A binder for this site has to cover a strand surface where hydrophobic side chains lie among charged ones, most of them basic, while also fitting the loops around it. The target is a histone acetyltransferase Rv0428c-like SH3 domain-containing protein from Nocardiaceae, and the sequence shown may be one domain of it. All structures and binding effects described here are inferred by computation and have not been observed experimentally.

Target sequence: MTSREPGPPVIGGRVVVRYRLPPGGSHPLTDVIGTLEQLEPTVVIRTADDRVVEIERADIVRLKALGPKPVRRSDGRVR

Starting design, an 83-residue minibinder: LRRVFKAIARFANELKKVFKKNGIEVRDPEAAAYLNNKISEEFVEDDLDDLIAMTHFEKEMFPDDKKLNKAADELLKALRELQ

In silico complex, binder last:
């Protein structure tokens, strides 16, 4: 089942976050995709390569829930 | 190359321009892979869902960019036909 609107972001769900970087850096904004592990007091995202990104809620520009991470196991199930 | 892959490349090109204008630099490998046109023949149906969701994400972020939104709409149309 394709999910075109995966619903609101929830803990344990996969999200994309666009957020502000600290002032004085080379770029004001960046993105991260990962599993949402925490919403308060800060937003915590665990990436697919097992890095943890902690973001102040005030720095979030946009956060959107995604569907499950694509699975690339070539077991022939996709027929 | 299928119509979908052409639409992906065109959308990615417009998106790169928008990112440069707005100071967005993506270093997260998963987020960056969407923008680098790394579509392969191993592309699975679940990749389509991410592409659809990310395309909408960008449309919602930059609703006033006419070129980006046109490319996004063409990509979404092509993806719906593939589904």
């Amino acid at each position: 089942m394709t999910s075109r609107e995966p619903g609101p972001p929830v803990i344990g769900g996969r999200v994309v976050v666009r957020y502000r970087l600290p002032p004085g850096g080379s770029h004001p904004l960046t993105d991260v995709i990962g599993t949402l592990e925490q919403l308060e007091p800060t937003v915590v995202i665990r990436t697919a390569d097992d890095r943890v990104v902690e973001i102040e809620r005030a720095d979030i520009v946009r956060l959107k829930a995604l569907g499950p991470k694509p699975v690339r196991r070539s077991d022939g199930r996709v027929r | 190359l299928r119509r979908v892959f052409k639409a992906i490349a065109r959308f990615a090109n417009e998106l790169k321009k928008v990112f440069k204008k707005n100071g967005i630099e993506v270093r997260d490998p998963e987020a960056a892979a969407y923008l680098n046109n790394k579509i392969s023949e191993e592309f699975v149906e679940d990749d389509l869902d991410d592409l659809i969701a990310m395309t909408h994400f960008e449309k919602e972020m930059f609703p006033d960019d006419k070129k980006l939104n046109k490319a996004a709409d063409e990509l979404l149309k092509a993806l719906r036909e593939l589904q």

The binder meets the target mainly through its third helix and the loop after its first. Each step mutates the working design, meaning the best design so far, and is compared with it. Mutations are always in the binder.

Step 1 changes Glu60 to Ile. This third-helix glutamate forms a salt bridge with target Lys64 and a backbone hydrogen bond to target Arg62. The predicted effect is reduced target engagement. Ile60 packs against Arg62 but makes neither polar contact, suggesting that hydrophobic contact is a poor substitute for an acid beside these basic residues. The mutation is dropped.

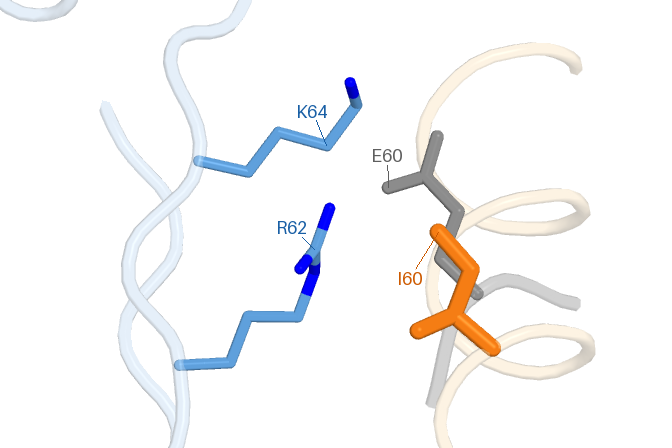
Glu60 to Ile beside target Arg62 and Lys64, with the old side chain in gray, the new one in orange and target residues in blue. In every panel, a dashed line is a polar contact in that particular model; the text goes by what most predictions agree on, which may be fewer bonds.

Step 2 combines Met54 to Phe with Glu60 to Arg. Met54, also in the third helix, rests on target Val16, while Glu60 pairs with target Lys64. The pair is flagged for a large predicted loss of affinity and is discarded. No reliable bound arrangement emerges. Arginine could be repelled by target Arg62 and Lys64, and phenylalanine could crowd Val16, but the two effects cannot be separated.

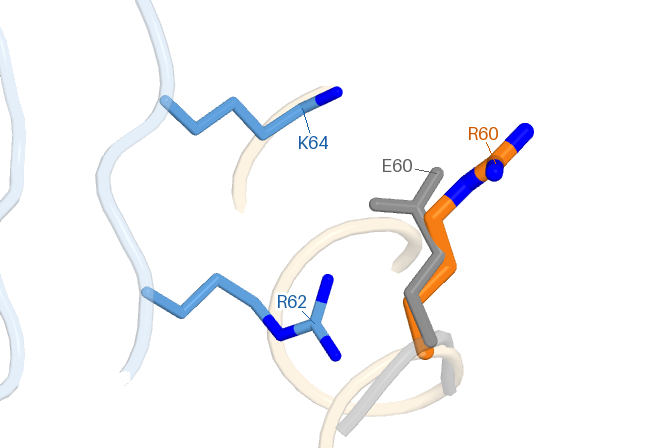
Glu60 to Arg, overlaid on the earlier design's pose, with target Arg62 and Lys64.

Step 3 changes Ala53 to Met, at a third-helix position that only grazes target Lys64 and Leu66. With this mutation, the binder is predicted to be neither tighter nor weaker. Methionine reaches target Pro6 and Leu66, but contacts lapse elsewhere, including the hydrogen bond from binder Asp28 to target Ile33. Gains and losses may cancel, and Ala53 stays.

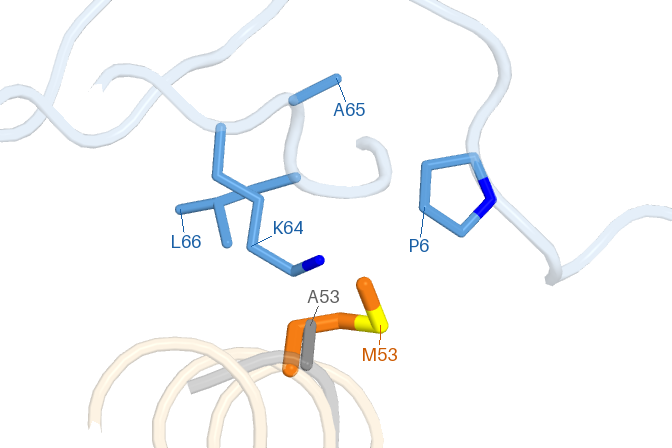
Ala53 to Met with target Pro6, Lys64, Ala65 and Leu66.

Step 4 changes Glu58 to Ala. In the third helix, Glu58 forms a salt bridge with target Arg18 while lying near the like charge of target Asp31. Modelled engagement falls far below that of the working design. The variant cannot be placed on the target with confidence, which suggests that the salt bridge outweighs any repulsion from Asp31. Glu58 is retained.

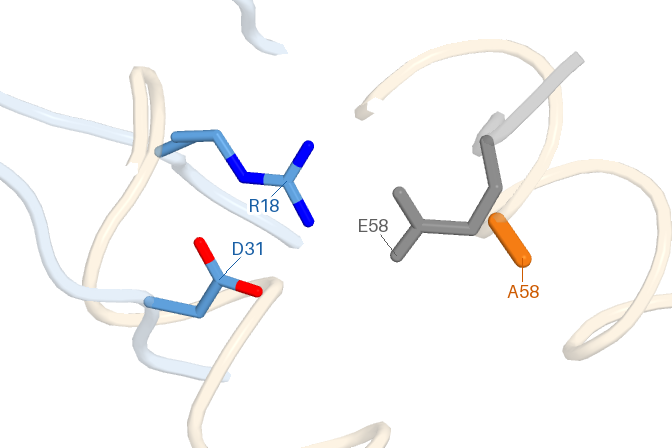
Glu58 to Ala, overlaid on the earlier design's pose, with target Arg18 and Asp31.

Step 5 changes Ala31 to Glu in the second helix, where alanine fits against target Asp31 and Ile33. The prediction flags a loss of affinity. Glutamate gives up that packing and brings a negative charge close to Asp31, while binder Phe19, Glu25 and Val26 also lose contacts. Repulsion probably disturbs this side of the interface, and the mutation is not kept.

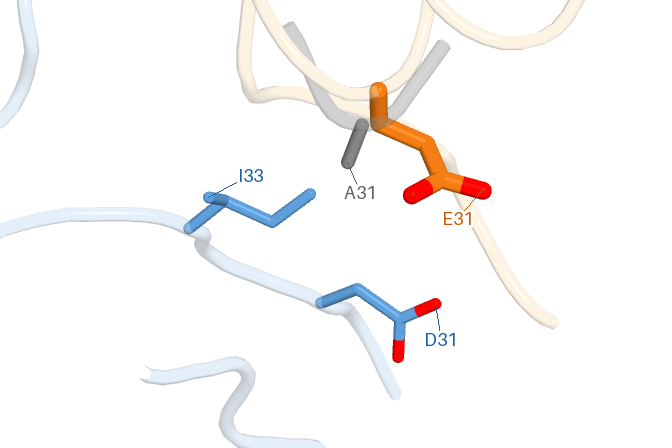
Ala31 to Glu with target Asp31 and Ile33.

Step 6 changes Phe62 to Ser, replacing a loop residue that just brushes target Arg18. Once serine is introduced, the binder is expected to hold about as tightly as before. Ser62 makes no lasting target contact, so the ring apparently adds little to the interface. The working design is unchanged.

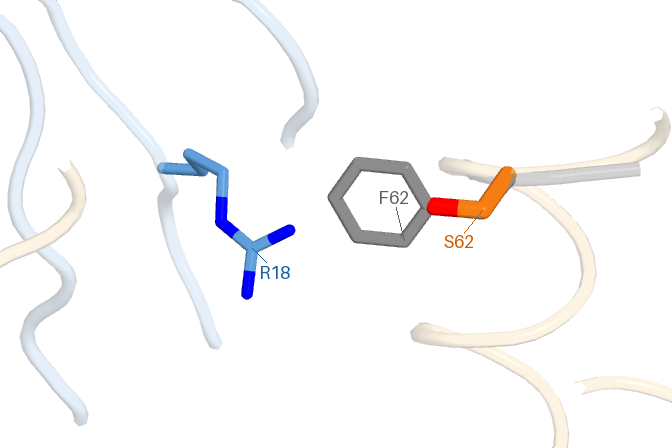
Phe62 to Ser with target Arg18.

Step 7 changes Asn22 to Phe at the end of the first helix, where asparagine makes only glancing contact with target Pro28 and Leu29. Predicted engagement is comparable to that of the working design. The ring makes the same marginal contact, so its added hydrophobic surface seems to go unused. Asn22 remains.

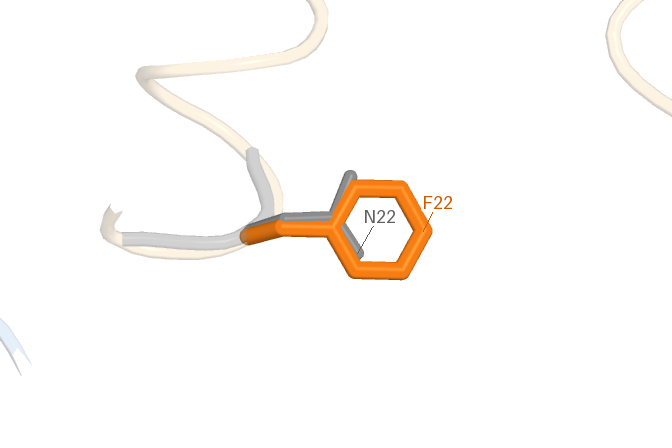
Asn22 to Phe, with no target residue near enough to be drawn.

Step 8 changes Asp28 to Ile. This loop aspartate lies against target Val32 and hydrogen-bonds to the backbone of target Ile33. The mutation is flagged for a severe loss of predicted affinity and is set aside. The model finds no dependable binding position. Isoleucine cannot supply the side-chain hydrogen bond, and its branched shape may also suit the loop poorly.

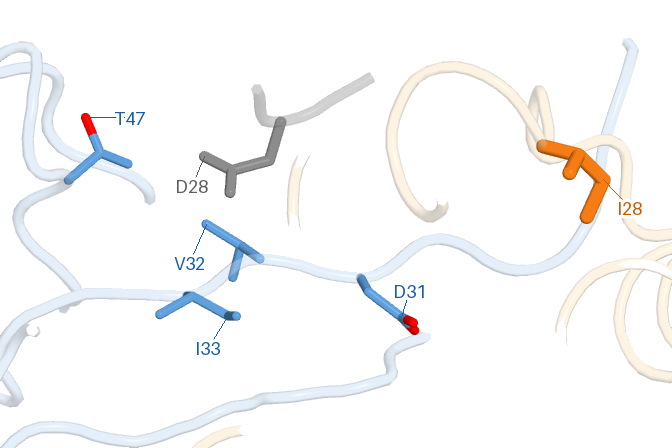
Asp28 to Ile, overlaid on the earlier design's pose, with target Asp31, Val32, Ile33 and Thr47.

Step 9 pairs Phe19 to Asn with Asp28 to Trp. Phe19, in the first helix, packs against target Arg18, and Asp28 contacts target Val32 and Ile33. With both mutations, the design is predicted to become a much weaker binder, and neither is kept. Its placement is again uncertain. The result fits a preference for a small polar residue at position 28, although losing the ring at position 19 could also contribute.

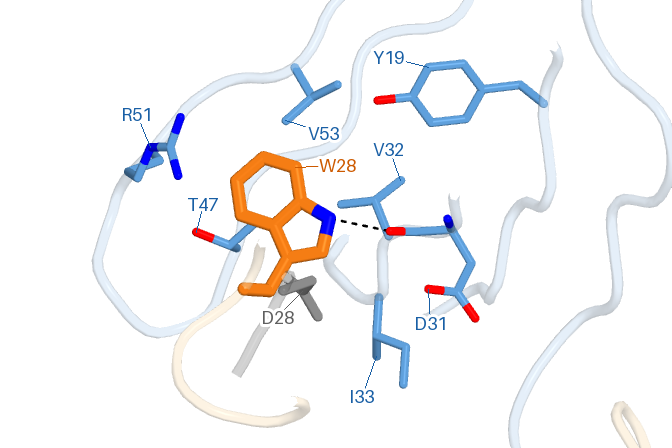
Asp28 to Trp with target residues including Asp31, Val32 and Ile33.

Step 10 combines Phe43 to His with Asp50 to Ser in the third helix. Phe43 scarcely reaches target Arg72, whereas Asp50 forms a salt bridge with target Arg14 and contacts target Pro70. Computed engagement stays about level. His43 packs against Arg72 and Ser50 hydrogen-bonds to Arg14, while binder Asp47 loses its salt bridge to Arg72. The new contacts may compensate for those surrendered, but the pair is not adopted.

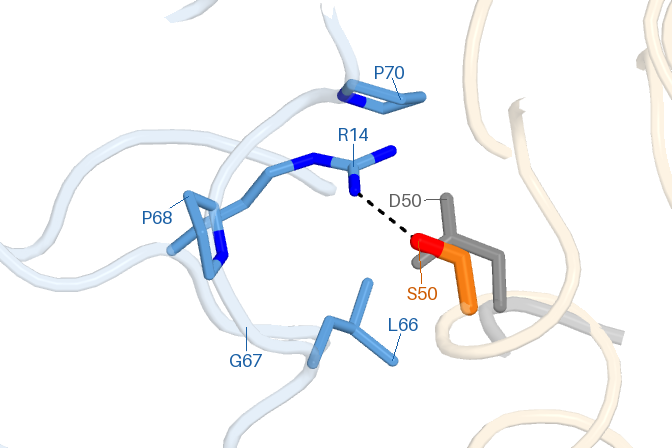
Asp50 to Ser with target Arg14, Leu66, Gly67, Pro68 and Pro70.

Step 11 changes Asp49 to Tyr, at a third-helix position with no persistent target contact. The prediction flags little or no change in affinity. Tyrosine only skims target Arg4, probably too lightly to matter, and Asp49 stays.

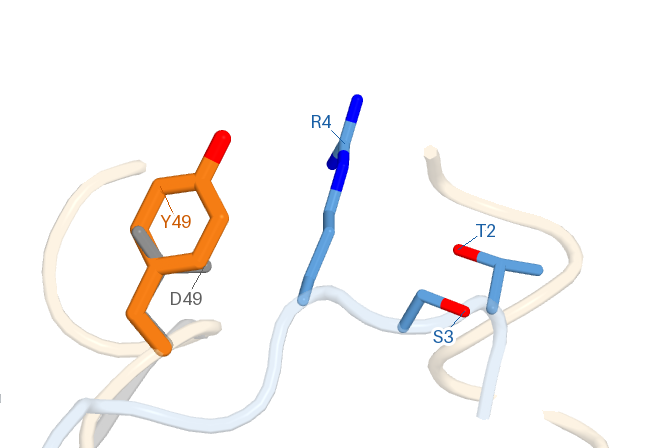
Asp49 to Tyr with target Thr2, Ser3 and Arg4.

Step 12 combines Phe19 to Ser with Phe57 to Pro. Both rings touch target Arg18, and Phe57, in the third helix, also packs against target Val16, Arg62 and Lys64. Once these mutations are introduced, the modelled binder is far weaker, and both are discarded. No convincing complex is obtained. Proline removes a central ring and may distort the helix, but its share cannot be separated from that of Ser19.

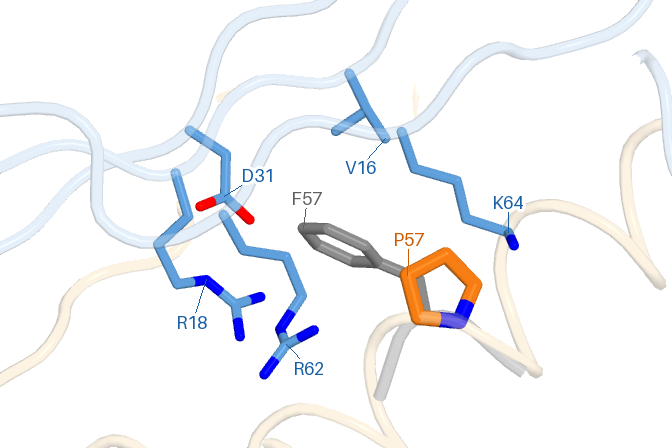
Phe57 to Pro, overlaid on the earlier design's pose, with target Val16, Arg18, Asp31, Arg62 and Lys64.

Step 13 combines Phe19 to Tyr with Glu25 to Leu. Phe19 rests on target Arg18. Glu25, in the loop, packs against and hydrogen-bonds to target His27, and its backbone bonds to target Leu29 and Thr30. Predicted engagement improves, and this variant becomes the working design.

Tyr19 now hydrogen-bonds to Arg18. Leu25 preserves the backbone bonds and packs against target Leu21 and His27. A hydroxyl suits the arginine and leucine suits the nonpolar patch, so either or both may account for the gain. Elsewhere, binder Arg27 gains a hydrogen bond to the target's own Tyr19, while binder Asp28 loses its bond to Ile33, which is evidently dispensable in this design.

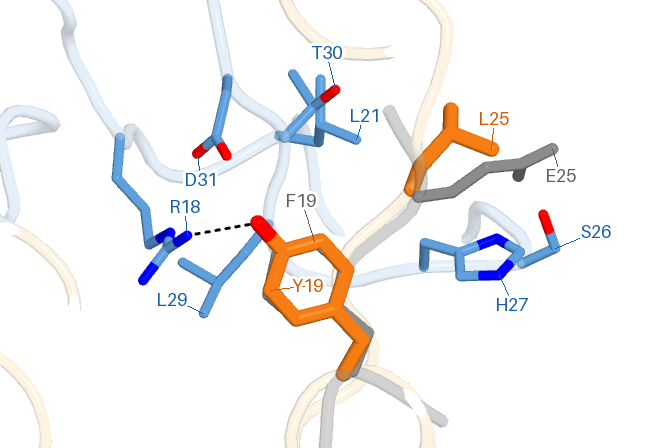
Phe19 to Tyr and Glu25 to Leu with target residues including Arg18, Leu21, His27, Leu29 and Thr30.

Step 14 changes Phe57 to Tyr, adding a hydroxyl to the ring that lies against target Val16, Arg18, Arg62 and Lys64. The mutation is flagged for lower predicted affinity. Tyr57 keeps the packing and adds hydrogen bonds to target Asp31 and the Arg18 backbone, so the contacts alone do not explain the loss. Burying the hydroxyl may cost more than those bonds return. Phe57 is retained.

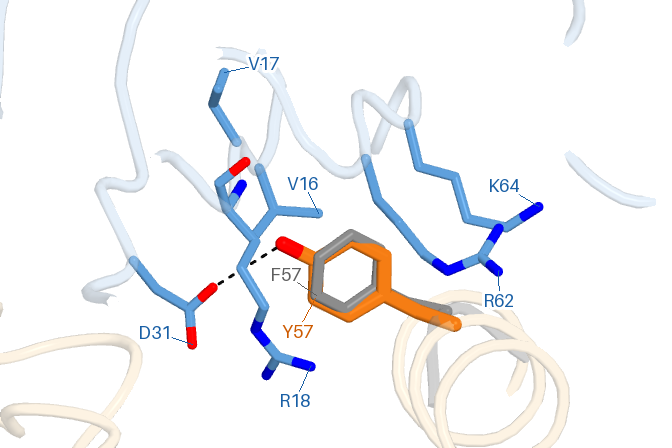
Phe57 to Tyr with target Val16, Val17, Arg18, Asp31, Arg62 and Lys64.

Step 15 changes Asp49 to Gln, where aspartate still has no regular partner on the target. With glutamine in place, the binder is expected to be weaker. Gln49 also lacks a stable contact. Binder Glu30 loses a salt bridge to target Lys69, but other contacts appear, and the cause is unclear. Since tyrosine was tolerated earlier, a simple need for negative charge is doubtful. The mutation is dropped.

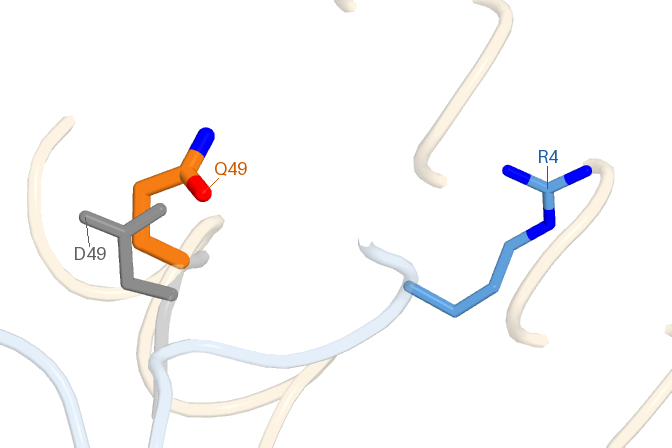
Asp49 to Gln with target Arg4.

Step 16 changes Asp47 to Ala in the third helix. Asp47 contacted target Pro70 and Arg72 in the starting design but has no consistent partner in the working design. Modelled engagement improves, and the mutation is carried forward. Ala47 packs against Pro70, and binder Glu30 trades its salt bridge with target Lys69 for one with Arg72. A small nonpolar group plausibly fits the proline ring better than an unpaired carboxylate does.

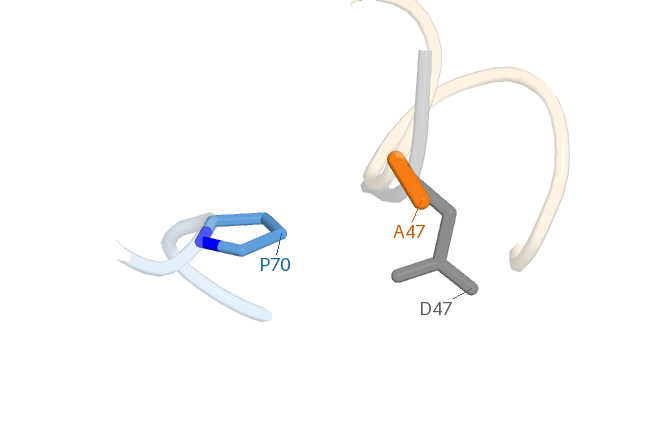
Asp47 to Ala with target Pro70.

Step 17 combines Ile24 to Val with Phe57 to Tyr. Ile24, in the loop, packs against target Arg18 and Leu29, and Phe57 covers target Val16, Arg18, Arg62 and Lys64. The pair is flagged for a predicted drop in affinity and is not kept. The shorter valine reaches only Leu29, Tyr57 repeats its earlier hydrogen bonds, and binder Glu30 loses its salt bridge to target Arg72. Because Tyr57 was unfavorable alone, the cost of Val24 is uncertain.

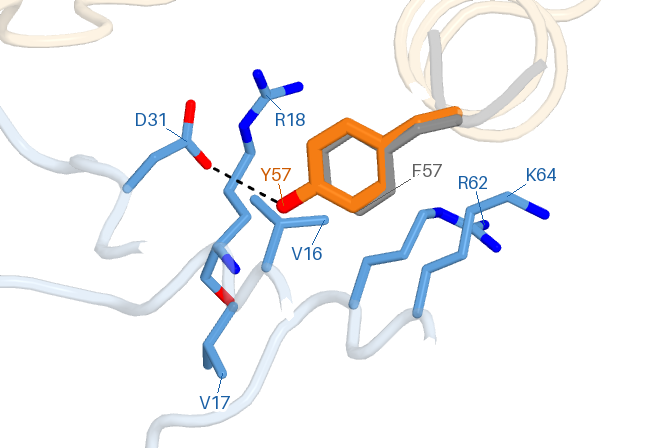
Phe57 to Tyr in the double mutant, with target Val16, Val17, Arg18, Asp31, Arg62 and Lys64.

The best design overall is that of step 16, carrying Phe19 to Tyr, Glu25 to Leu and Asp47 to Ala. It is predicted to bind far better than the starting design, and its interface is modelled with confidence.

Final design: LRRVFKAIARFANELKKVYKKNGILVRDPEAAAYLNNKISEEFVEDALDDLIAMTHFEKEMFPDDKKLNKAADELLKALRELQ

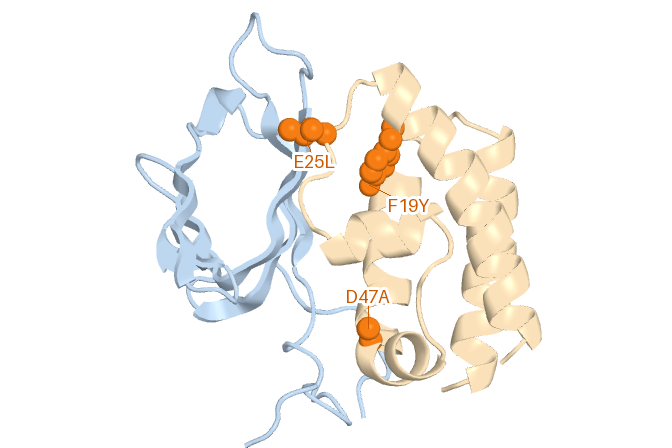
The whole final complex, with the target in pale blue, the binder in pale orange and the side chains that differ from the start as orange spheres.

For this target, the predictions favor a hydrophobic center bordered by well-placed acids. Binder Phe57 covers target Val16 and the neighboring basic side chains, with Met54 and Met61 packing alongside. Binder Glu58 pairs with target Arg18 and Glu60 with target Lys64, and replacing either alone lowers predicted affinity. Binder Asp50 and Glu30 meet target Arg14 and Arg72, although Ser50 is tolerated in combination with His43.

In the binder loop, the predictions favor backbone bonds from positions 23 and 25 to the target strand at Leu29 and Thr30, with Ile24 packed beside them and Asp28 retained. Leu25 against target Leu21 and His27 and binder Tyr19 at target Arg18 are favored as a pair. Position 47 is best served, among the residues examined, by a small nonpolar side chain against target Pro70.

The predictions argue against an acid at binder position 31, bulky hydrophobic residues at position 28, glutamine at position 49 and tyrosine at position 57, despite its extra hydrogen bonds. Larger hydrophobic side chains at peripheral positions 22, 49 and 53 bring no predicted benefit.